An antibody Fv against the small subunit of nitrite reductase

How does an antibody grip a surface where greasy side chains sit among charges of both signs, and where backbone groups also need hydrogen-bond partners? That is the problem posed by a patch of strands and loops on the nitrite reductase (NAD(P)H) small subunit from Micrococcales. Every structure and outcome here is a prediction, and none rests on a binding measurement.

Target sequence: MSATWIPVCTMADLEVERGRAALIEGEQLALFLLSDGSVRAVSNLDPYSGAHVLSRGIVGSRTLVDGTEAPTISSPLHKQAWDLRTGVVLETQGKDDRSIPVFPVGVDGDRILIRWKETS

Starting design: VH: EVQLVQSGAEVKKPGESLKISCKGSGYISSVDTMGWVRQMPGKGLEWMGLIYFTDGETEYSPSFQGQVTISADKSITTAYLQWSSLKASDTAMYYCARDGPVLTEFDLSWGQGTLVTVSS VL: DIVMTQTPLSSPVTLGQPASISCRSSQSLLNSFGKTKLSWLQQRPGQPPRLLIYEASNRASGVPDRFSGSGAGTDFTLKISRVEAEDVGVYYCMQNRDDPITFGGGTKVEIK

A model of the two together, with the target as the first chain:
Amino acid sequence: MSATWIPVCTMADLEVERGRAALIEGEQLALFLLSDGSVRAVSNLDPYSGAHVLSRGIVGSRTLVDGTEAPTISSPLHKQAWDLRTGVVLETQGKDDRSIPVFPVGVDGDRILIRWKETS
Amino acid sequence: EVQLVQSGAEVKKPGESLKISCKGSGYISSVDTMGWVRQMPGKGLEWMGLIYFTDGETEYSPSFQGQVTISADKSITTAYLQWSSLKASDTAMYYCARDGPVLTEFDLSWGQGTLVTVSS
Amino acid sequence: DIVMTQTPLSSPVTLGQPASISCRSSQSLLNSFGKTKLSWLQQRPGQPPRLLIYEASNRASGVPDRFSGSGAGTDFTLKISRVEAEDVGVYYCMQNRDDPITFGGGTKVEIK
């Protein structure tokens, strides 16, 4: 009830495995349409470089230790990679763990919406 | 138009478990939320928590965290409120409320209420 | 938590006369998108709550125009221009600006 669903684009605005940036209240998000038809939203900020570039990265996949497949986003700058579902870092390129925020995505008709929570 | 139909009144003894339901009908968006509100006899309204049909994420009022479990079955647009061990102080009317907010709209629908009586 | 304070606790009113209910929040209810997250609910005797007013001043569908909401920031008012017998009940303000969602203590409107 205190969260707000913010329309950011339509499904037609997205291309499979191509990122798209969105801006909500000064926060840059990266949106990804995956080959299974799902849409994921993460912060566009690469926490290793400090640049807002993840929407320009490469979508891929990785088999996790439990045998499941995770969709991934790799930084275009330094090749760190994250699980698009959870934001957990999967490849650090030898650095410390820096995970990224994820944002719940909803679909209403053809509209893509982000669940946004107000800060106090 | 959305209609919310709650399960029938319950008479229980302390220590028993209980799960009550709220089923939505009419147009229900995947971005809808279902909230639960308690009204103790002769008292005002208290927000207990909510669930998002998009991903099953729950939020609880601090007063109810750990006291109840909110769940949903989105295939039948039904939310649940559950106690593992009822107390006499759980005697109250319980309402579900549906909020399907798009940024520019607020539409709050209420169920008819479920009276829960807990006594020896 | 945002505390919602309603006055009066009880408002006995002569039929056809106006009623005015005040709600004050402990913090501003304006969100970052320019919406004031204040609602008014009516609960008639024996019935569930019903939405009357949302975003401080917008009447919900099917609500008579004798109900009006006003206010901004932290001070809000619900007015009934001419009280009718069907208006008997308890009125609550509610905020959904911040979690947890909180309600005022309620104002009982009754016919004297």

Residues are numbered sequentially along each chain, not by an antibody scheme. Antibody residues are marked heavy-chain or light-chain, and the rest belong to the target. Each variant is built on the best design so far, the incumbent, and compared with it.

1. What happens with light-chain p.Asp99Tyr, which replaces a CDR-L3 aspartate that hydrogen-bonds to target Ser2 and forms a salt bridge with Lys117? Computed binding goes up, and the variant becomes the incumbent. The tyrosine lies against Ser2 and gives up the salt bridge. Elsewhere, some packing on Met1 is lost while contacts appear with Ile6, Ile24 and Glu25, so the gain may come from the way the whole interface settles.

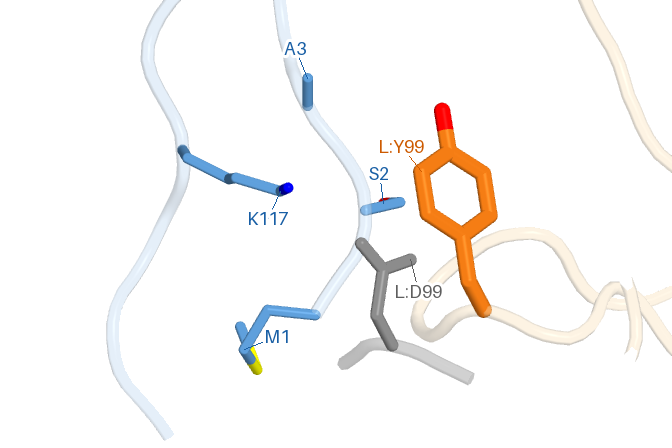
Light-chain p.Asp99Tyr, with the old side chain gray, the new one orange, and target Met1, Ser2, Ala3 and Lys117 blue. In every panel, a dashed line is a polar contact in that particular model; the description keeps to bonds found in a majority of the models.

2. What about heavy-chain p.Tyr52Lys and p.Thr54Pro together with light-chain p.Ser32Tyr and p.Asp98Leu? Both heavy-chain residues meet target Arg115 from CDR-H2, and the threonine also touches Trp5; the light-chain serine hydrogen-bonds to Glu25 and Glu118, and the aspartate rests on Met1. The variant ranks far worse, and its position on the target cannot be predicted reliably. A lysine beside Arg115 could be repelled, but no single replacement can be blamed.

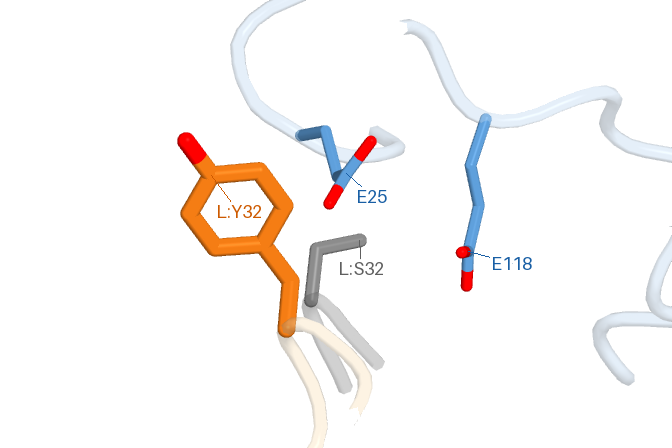
Light-chain p.Ser32Tyr, laid onto the earlier design's pose beside target Glu25 and Glu118.

3. Heavy-chain Thr104, in CDR-H3, has no lasting contact with the target, so what does p.Thr104Asp do? Computed binding stays about level, and the incumbent remains. The aspartate finds no partner either, which may explain the result, although heavy-chain Pro101 and Val102 pick up contacts with target Trp5.

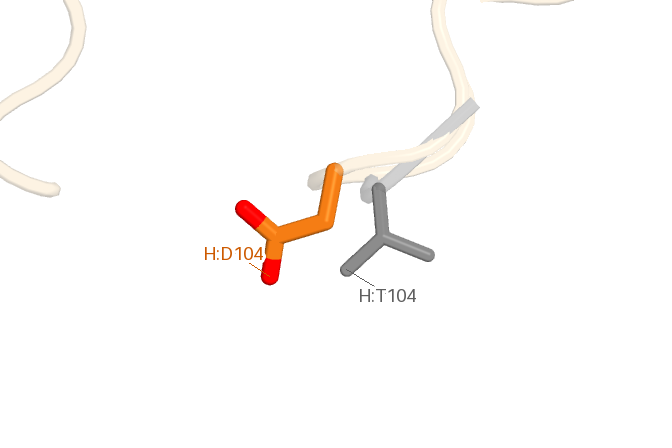
Heavy-chain p.Thr104Asp, with no target residue near enough to draw.

4. How does light-chain p.Tyr99Asn fare, putting a small amide in place of the ring against target Ser2? It ranks worse, so the tyrosine stays. Asparagine still touches Ser2, but light-chain Arg97 loses its backbone hydrogen bonding to that residue, and light-chain Ser32 lets go of Glu25. The replacement seems to act through other parts of the light chain.

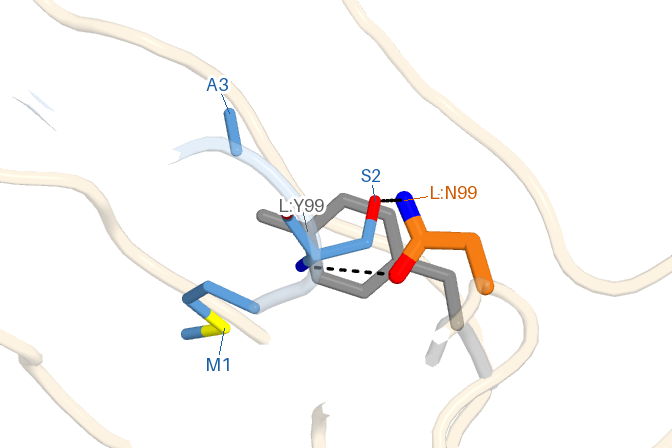
Light-chain p.Tyr99Asn beside target Met1, Ser2 and Ala3.

5. In CDR-H3, heavy-chain Pro101 leans on target Trp5; what follows from p.Pro101Asn? The replacement is predicted to boost binding and is carried forward. The asparagine side chain hydrogen-bonds to the backbone of Ala3, while its own backbone pairs with that of Trp5, and heavy-chain Val102 now packs against Trp5. Proline has no backbone NH to donate and restricts a loop's shape, so removing it probably lets this loop lie along the target strand.

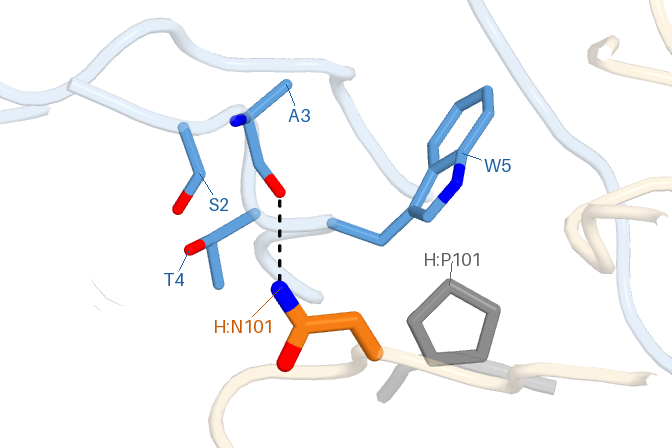
Heavy-chain p.Pro101Asn beside target Ser2, Ala3, Thr4 and Trp5.

6. What comes of light-chain p.Phe33Gly, at a CDR-L1 ring that sits among target Ile6, Ile24, Glu25, Trp116 and Glu118? Computed binding goes down sharply, and the phenylalanine is kept. No dependable model of the complex emerges. Glycine presumably leaves this largely hydrophobic patch uncovered, and it may loosen the loop too.

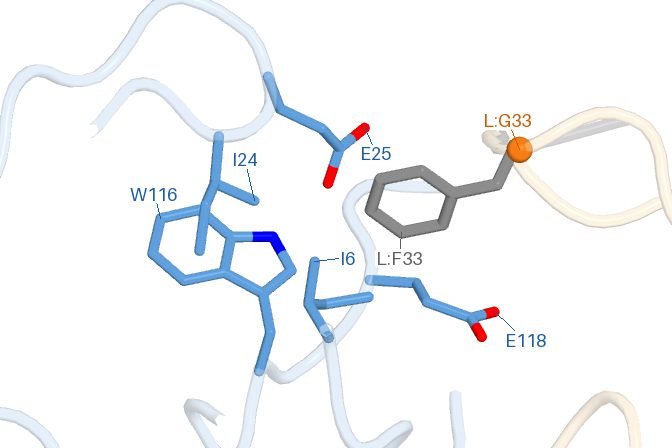
Light-chain p.Phe33Gly, laid onto the earlier design's pose among target Ile6, Ile24, Glu25, Trp116 and Glu118.

7. Suppose heavy-chain p.Val102Met and p.Glu105Ala join light-chain p.Asn96Gly and p.Asp98Arg: what then? The valine covers target Trp5, Pro7 and Leu113, and the glutamate pairs with Arg111 while lying near the like-charged Asp108; the light-chain residues meet Ser2 and Met1, respectively. This combination ranks worse and is dropped. The light-chain contacts survive, but neither new heavy-chain residue holds the target, and CDR-H3 loses its backbone pairing with Trp5. That points to the heavy-chain pair without separating them.

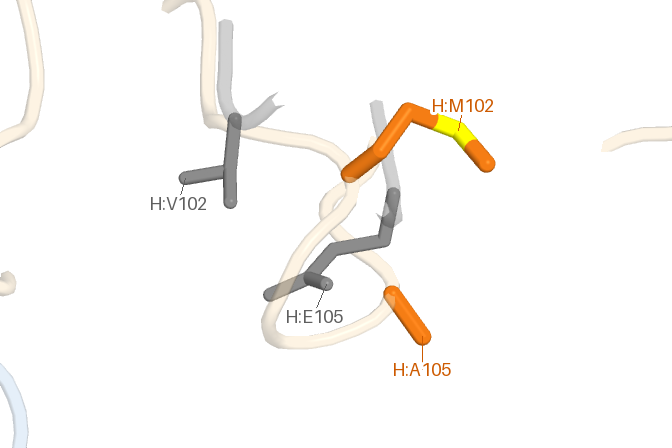
Heavy-chain p.Val102Met and p.Glu105Ala, with the old binder laid onto the new pose and no target residue near enough to draw.

8. Where do heavy-chain p.Tyr27His, p.Val31Tyr and p.Thr104Tyr lead when combined with light-chain p.Asp98Ser? In CDR-H1, the original tyrosine hydrogen-bonds to target Asp108 and the valine touches Trp5 and Gly106; the threonine by now rests on Pro7, and the light-chain aspartate on Met1. The set is predicted to diminish binding, so the incumbent stands. None of the new heavy-chain residues keeps a steady contact, and the serine only grazes Met1 and Ser2. Added bulk may displace the heavy-chain loops, though the individual effects are unknown.

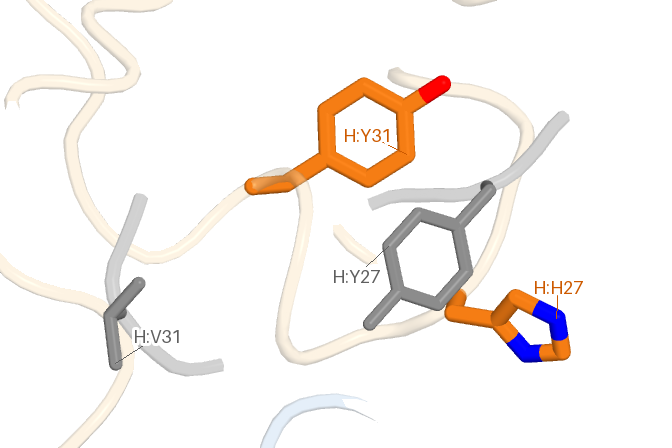
Heavy-chain p.Val31Tyr and p.Tyr27His, with the old binder laid onto the new pose and no target residue within drawing range.

9. What would you expect of heavy-chain p.Gly56Leu and p.Gly100Lys with light-chain p.Ser32Val and p.Tyr99Asp? Neither glycine has a steady target contact, while the serine hydrogen-bonds to Glu25 and the tyrosine lies on Ser2. Computed binding goes up, and all four replacements enter the incumbent. Heavy-chain Lys100 forms a salt bridge with Asp108, light-chain Val32 packs against Glu25 and Glu118, and light-chain Asp99 recovers its bonds to Ser2 and Lys117; heavy-chain Leu56 finds no partner. Better charge pairing is a plausible reason, but aspartate earlier ranks below tyrosine at light-chain position 99, so its return need not be helping.

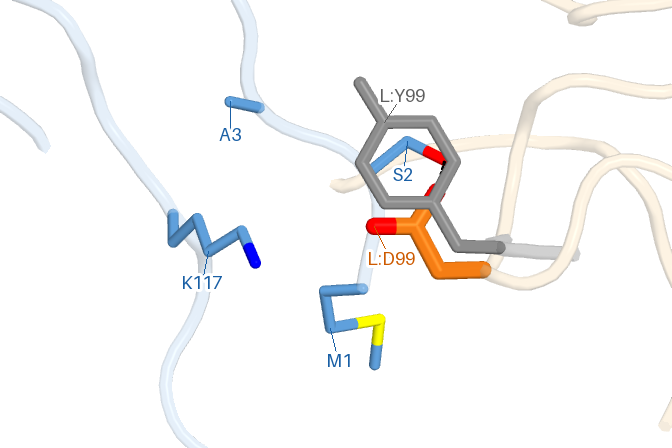
Light-chain p.Tyr99Asp beside target Met1, Ser2, Ala3 and Lys117.

10. Now that heavy-chain Thr104 hydrogen-bonds to target Arg111, how does p.Thr104Asp rank? About the same, and the threonine stays. Aspartate makes a salt bridge with Arg111, while heavy-chain Ser29 loses its hydrogen bond to Asp108. These changes may cancel, or the bridge may barely repay the cost of taking water away from its charges.

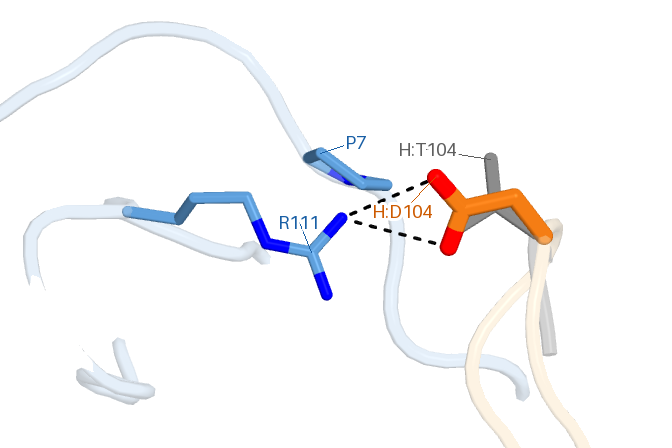
Heavy-chain p.Thr104Asp beside target Pro7 and Arg111.

11. What is the effect of heavy-chain p.Val31Tyr and p.Tyr52Asp plus light-chain p.Val32Gly and p.Asp98Gln? The heavy-chain valine nestles among target Trp5, Gly106, Asp108 and Leu113, and the tyrosine lies on Ala3 and Arg115; the light-chain valine touches Glu25 and Glu118, and the aspartate only brushes Met1 and Ser2. Computed binding goes down steeply, leaving the incumbent in place. Heavy-chain Tyr31 adds a hydrogen bond to Asp108 and heavy-chain Asp52 a salt bridge to Arg115, while light-chain Gln98 remains marginal. However, light-chain Gly32 loses the valine's packing, and other CDR-H1 contacts with Asp108 and Gly109 vanish. Such losses may outweigh the new polar bonds, though the contacts do not fully explain so large a drop.

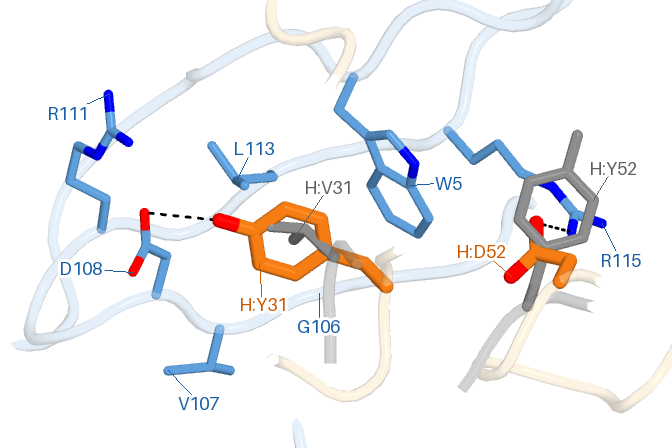
Heavy-chain p.Val31Tyr and p.Tyr52Asp, with target residues including Trp5, Gly106, Asp108, Leu113 and Arg115.

12. And if the replacements are heavy-chain p.Ser30Asn, p.Glu57Asp and p.Val102Phe with light-chain p.Asp99Val? In that order, the old residues engage the backbone of target Val107, the charge of Arg115, the Trp5–Pro7–Leu113 patch, and Ser2 with Lys117. The variant ranks worse and is set aside. The first two positions keep their bonds, but the phenylalanine trades Pro7 for Asp108 and Arg111, and heavy-chain Thr104 loses its hydrogen bond to Arg111. Light-chain Val99 merely rests on Ser2. Crowding by the ring, the lost polar bonds, or both could be responsible.

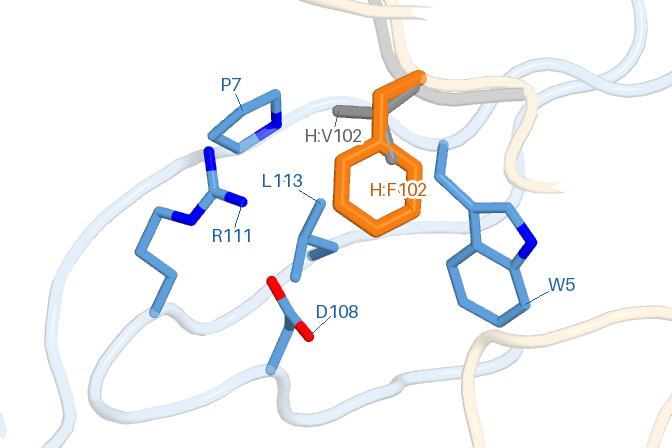
Heavy-chain p.Val102Phe among target Trp5, Pro7, Asp108, Arg111 and Leu113.

13. What does heavy-chain p.Thr54Ser do, taking a methyl group from a residue that touches target Trp5 and hydrogen-bonds to Arg115? Predicted binding is essentially unchanged, and the incumbent holds. Serine makes the same contacts, which suggests that the methyl contributes little.

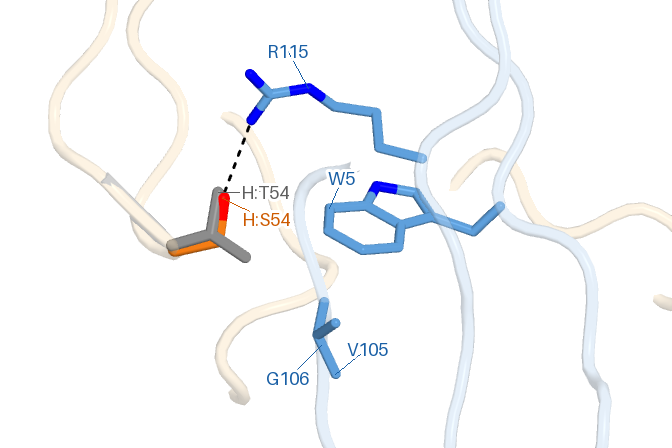
Heavy-chain p.Thr54Ser beside target Trp5, Val105, Gly106 and Arg115.

14. How about heavy-chain p.Met34Phe, at a CDR-H1 position with no persistent target contact? The variant ranks about level with the incumbent and is not adopted. Phenylalanine does not engage the target either, so the antibody apparently accommodates the ring without disturbing the interface.

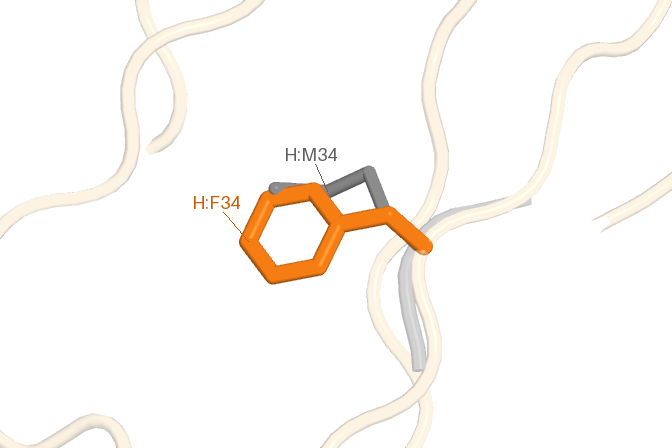
Heavy-chain p.Met34Phe, with no target residue close enough to show.

15. What results from heavy-chain p.Thr54Leu and p.Glu105Gln alongside light-chain p.Phe33Ile and p.Arg97Asn? The threonine meets target Trp5 and Arg115, the glutamate pairs with Arg111, the phenylalanine covers Ile6, Ile24, Glu25 and Trp116, and the arginine holds Met1, Ser2 and Glu118. Together these replacements are predicted to diminish binding greatly, and none is kept. Leucine packs against Trp5, Pro104 and Val105 but loses the Arg115 bond, and glutamine keeps only a hydrogen bond to Arg111. In the light chain, isoleucine reaches just Glu25 and asparagine disengages. Losing the ring probably contributes, given the glycine result at that position, but its share is not isolated.

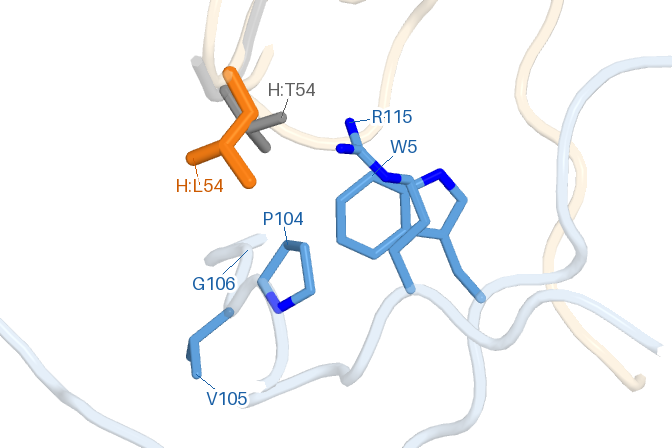
Heavy-chain p.Thr54Leu beside target Trp5, Pro104, Val105, Gly106 and Arg115.

The best design overall is variant 9, which ranks far better than the start. It carries heavy-chain p.Gly56Leu, p.Gly100Lys and p.Pro101Asn and light-chain p.Ser32Val, with light-chain position 99 back at aspartate. Its interface is predicted with confidence.

Final design: VH: EVQLVQSGAEVKKPGESLKISCKGSGYISSVDTMGWVRQMPGKGLEWMGLIYFTDLETEYSPSFQGQVTISADKSITTAYLQWSSLKASDTAMYYCARDKNVLTEFDLSWGQGTLVTVSS VL: DIVMTQTPLSSPVTLGQPASISCRSSQSLLNVFGKTKLSWLQQRPGQPPRLLIYEASNRASGVPDRFSGSGAGTDFTLKISRVEAEDVGVYYCMQNRDDPITFGGGTKVEIK

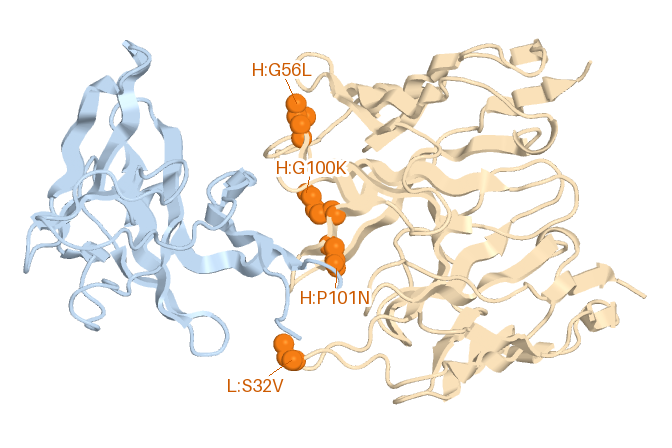
The whole final complex, with the target pale blue, the binder pale orange, and side chains that differ from the start as orange spheres.

So what does this target want from a binder? The predictions most clearly favor a large aromatic side chain, phenylalanine, at light-chain position 33 over target Ile6, Ile24 and Trp116, and asparagine rather than proline at heavy-chain position 101, where CDR-H3 pairs with the backbone of Ala3 and Trp5. At light-chain position 99, tyrosine outranks aspartate and asparagine in single replacements, although the best design has aspartate.

On the less direct evidence of grouped replacements and modelled contacts, they favor compact valines at heavy-chain positions 31 and 102 around target Trp5, and at light-chain position 32. They also favor complementary charges: heavy-chain Lys100 for target Asp108, heavy-chain Glu105 for Arg111, heavy-chain Asp55 and Glu57 for Arg115, heavy-chain Glu59 for Lys117, and light-chain Arg97 for Glu118. Heavy-chain Tyr27 and Tyr52 support the contacts with Asp108 and Arg115, and either threonine or serine suits heavy-chain position 54.

The predictions argue against removing the light-chain Phe33 ring and, more tentatively, against enlarging the valines beside Trp5 or disturbing the backbone pairing with Trp5 and Ser2. An added salt bridge is not by itself a reason to expect stronger binding.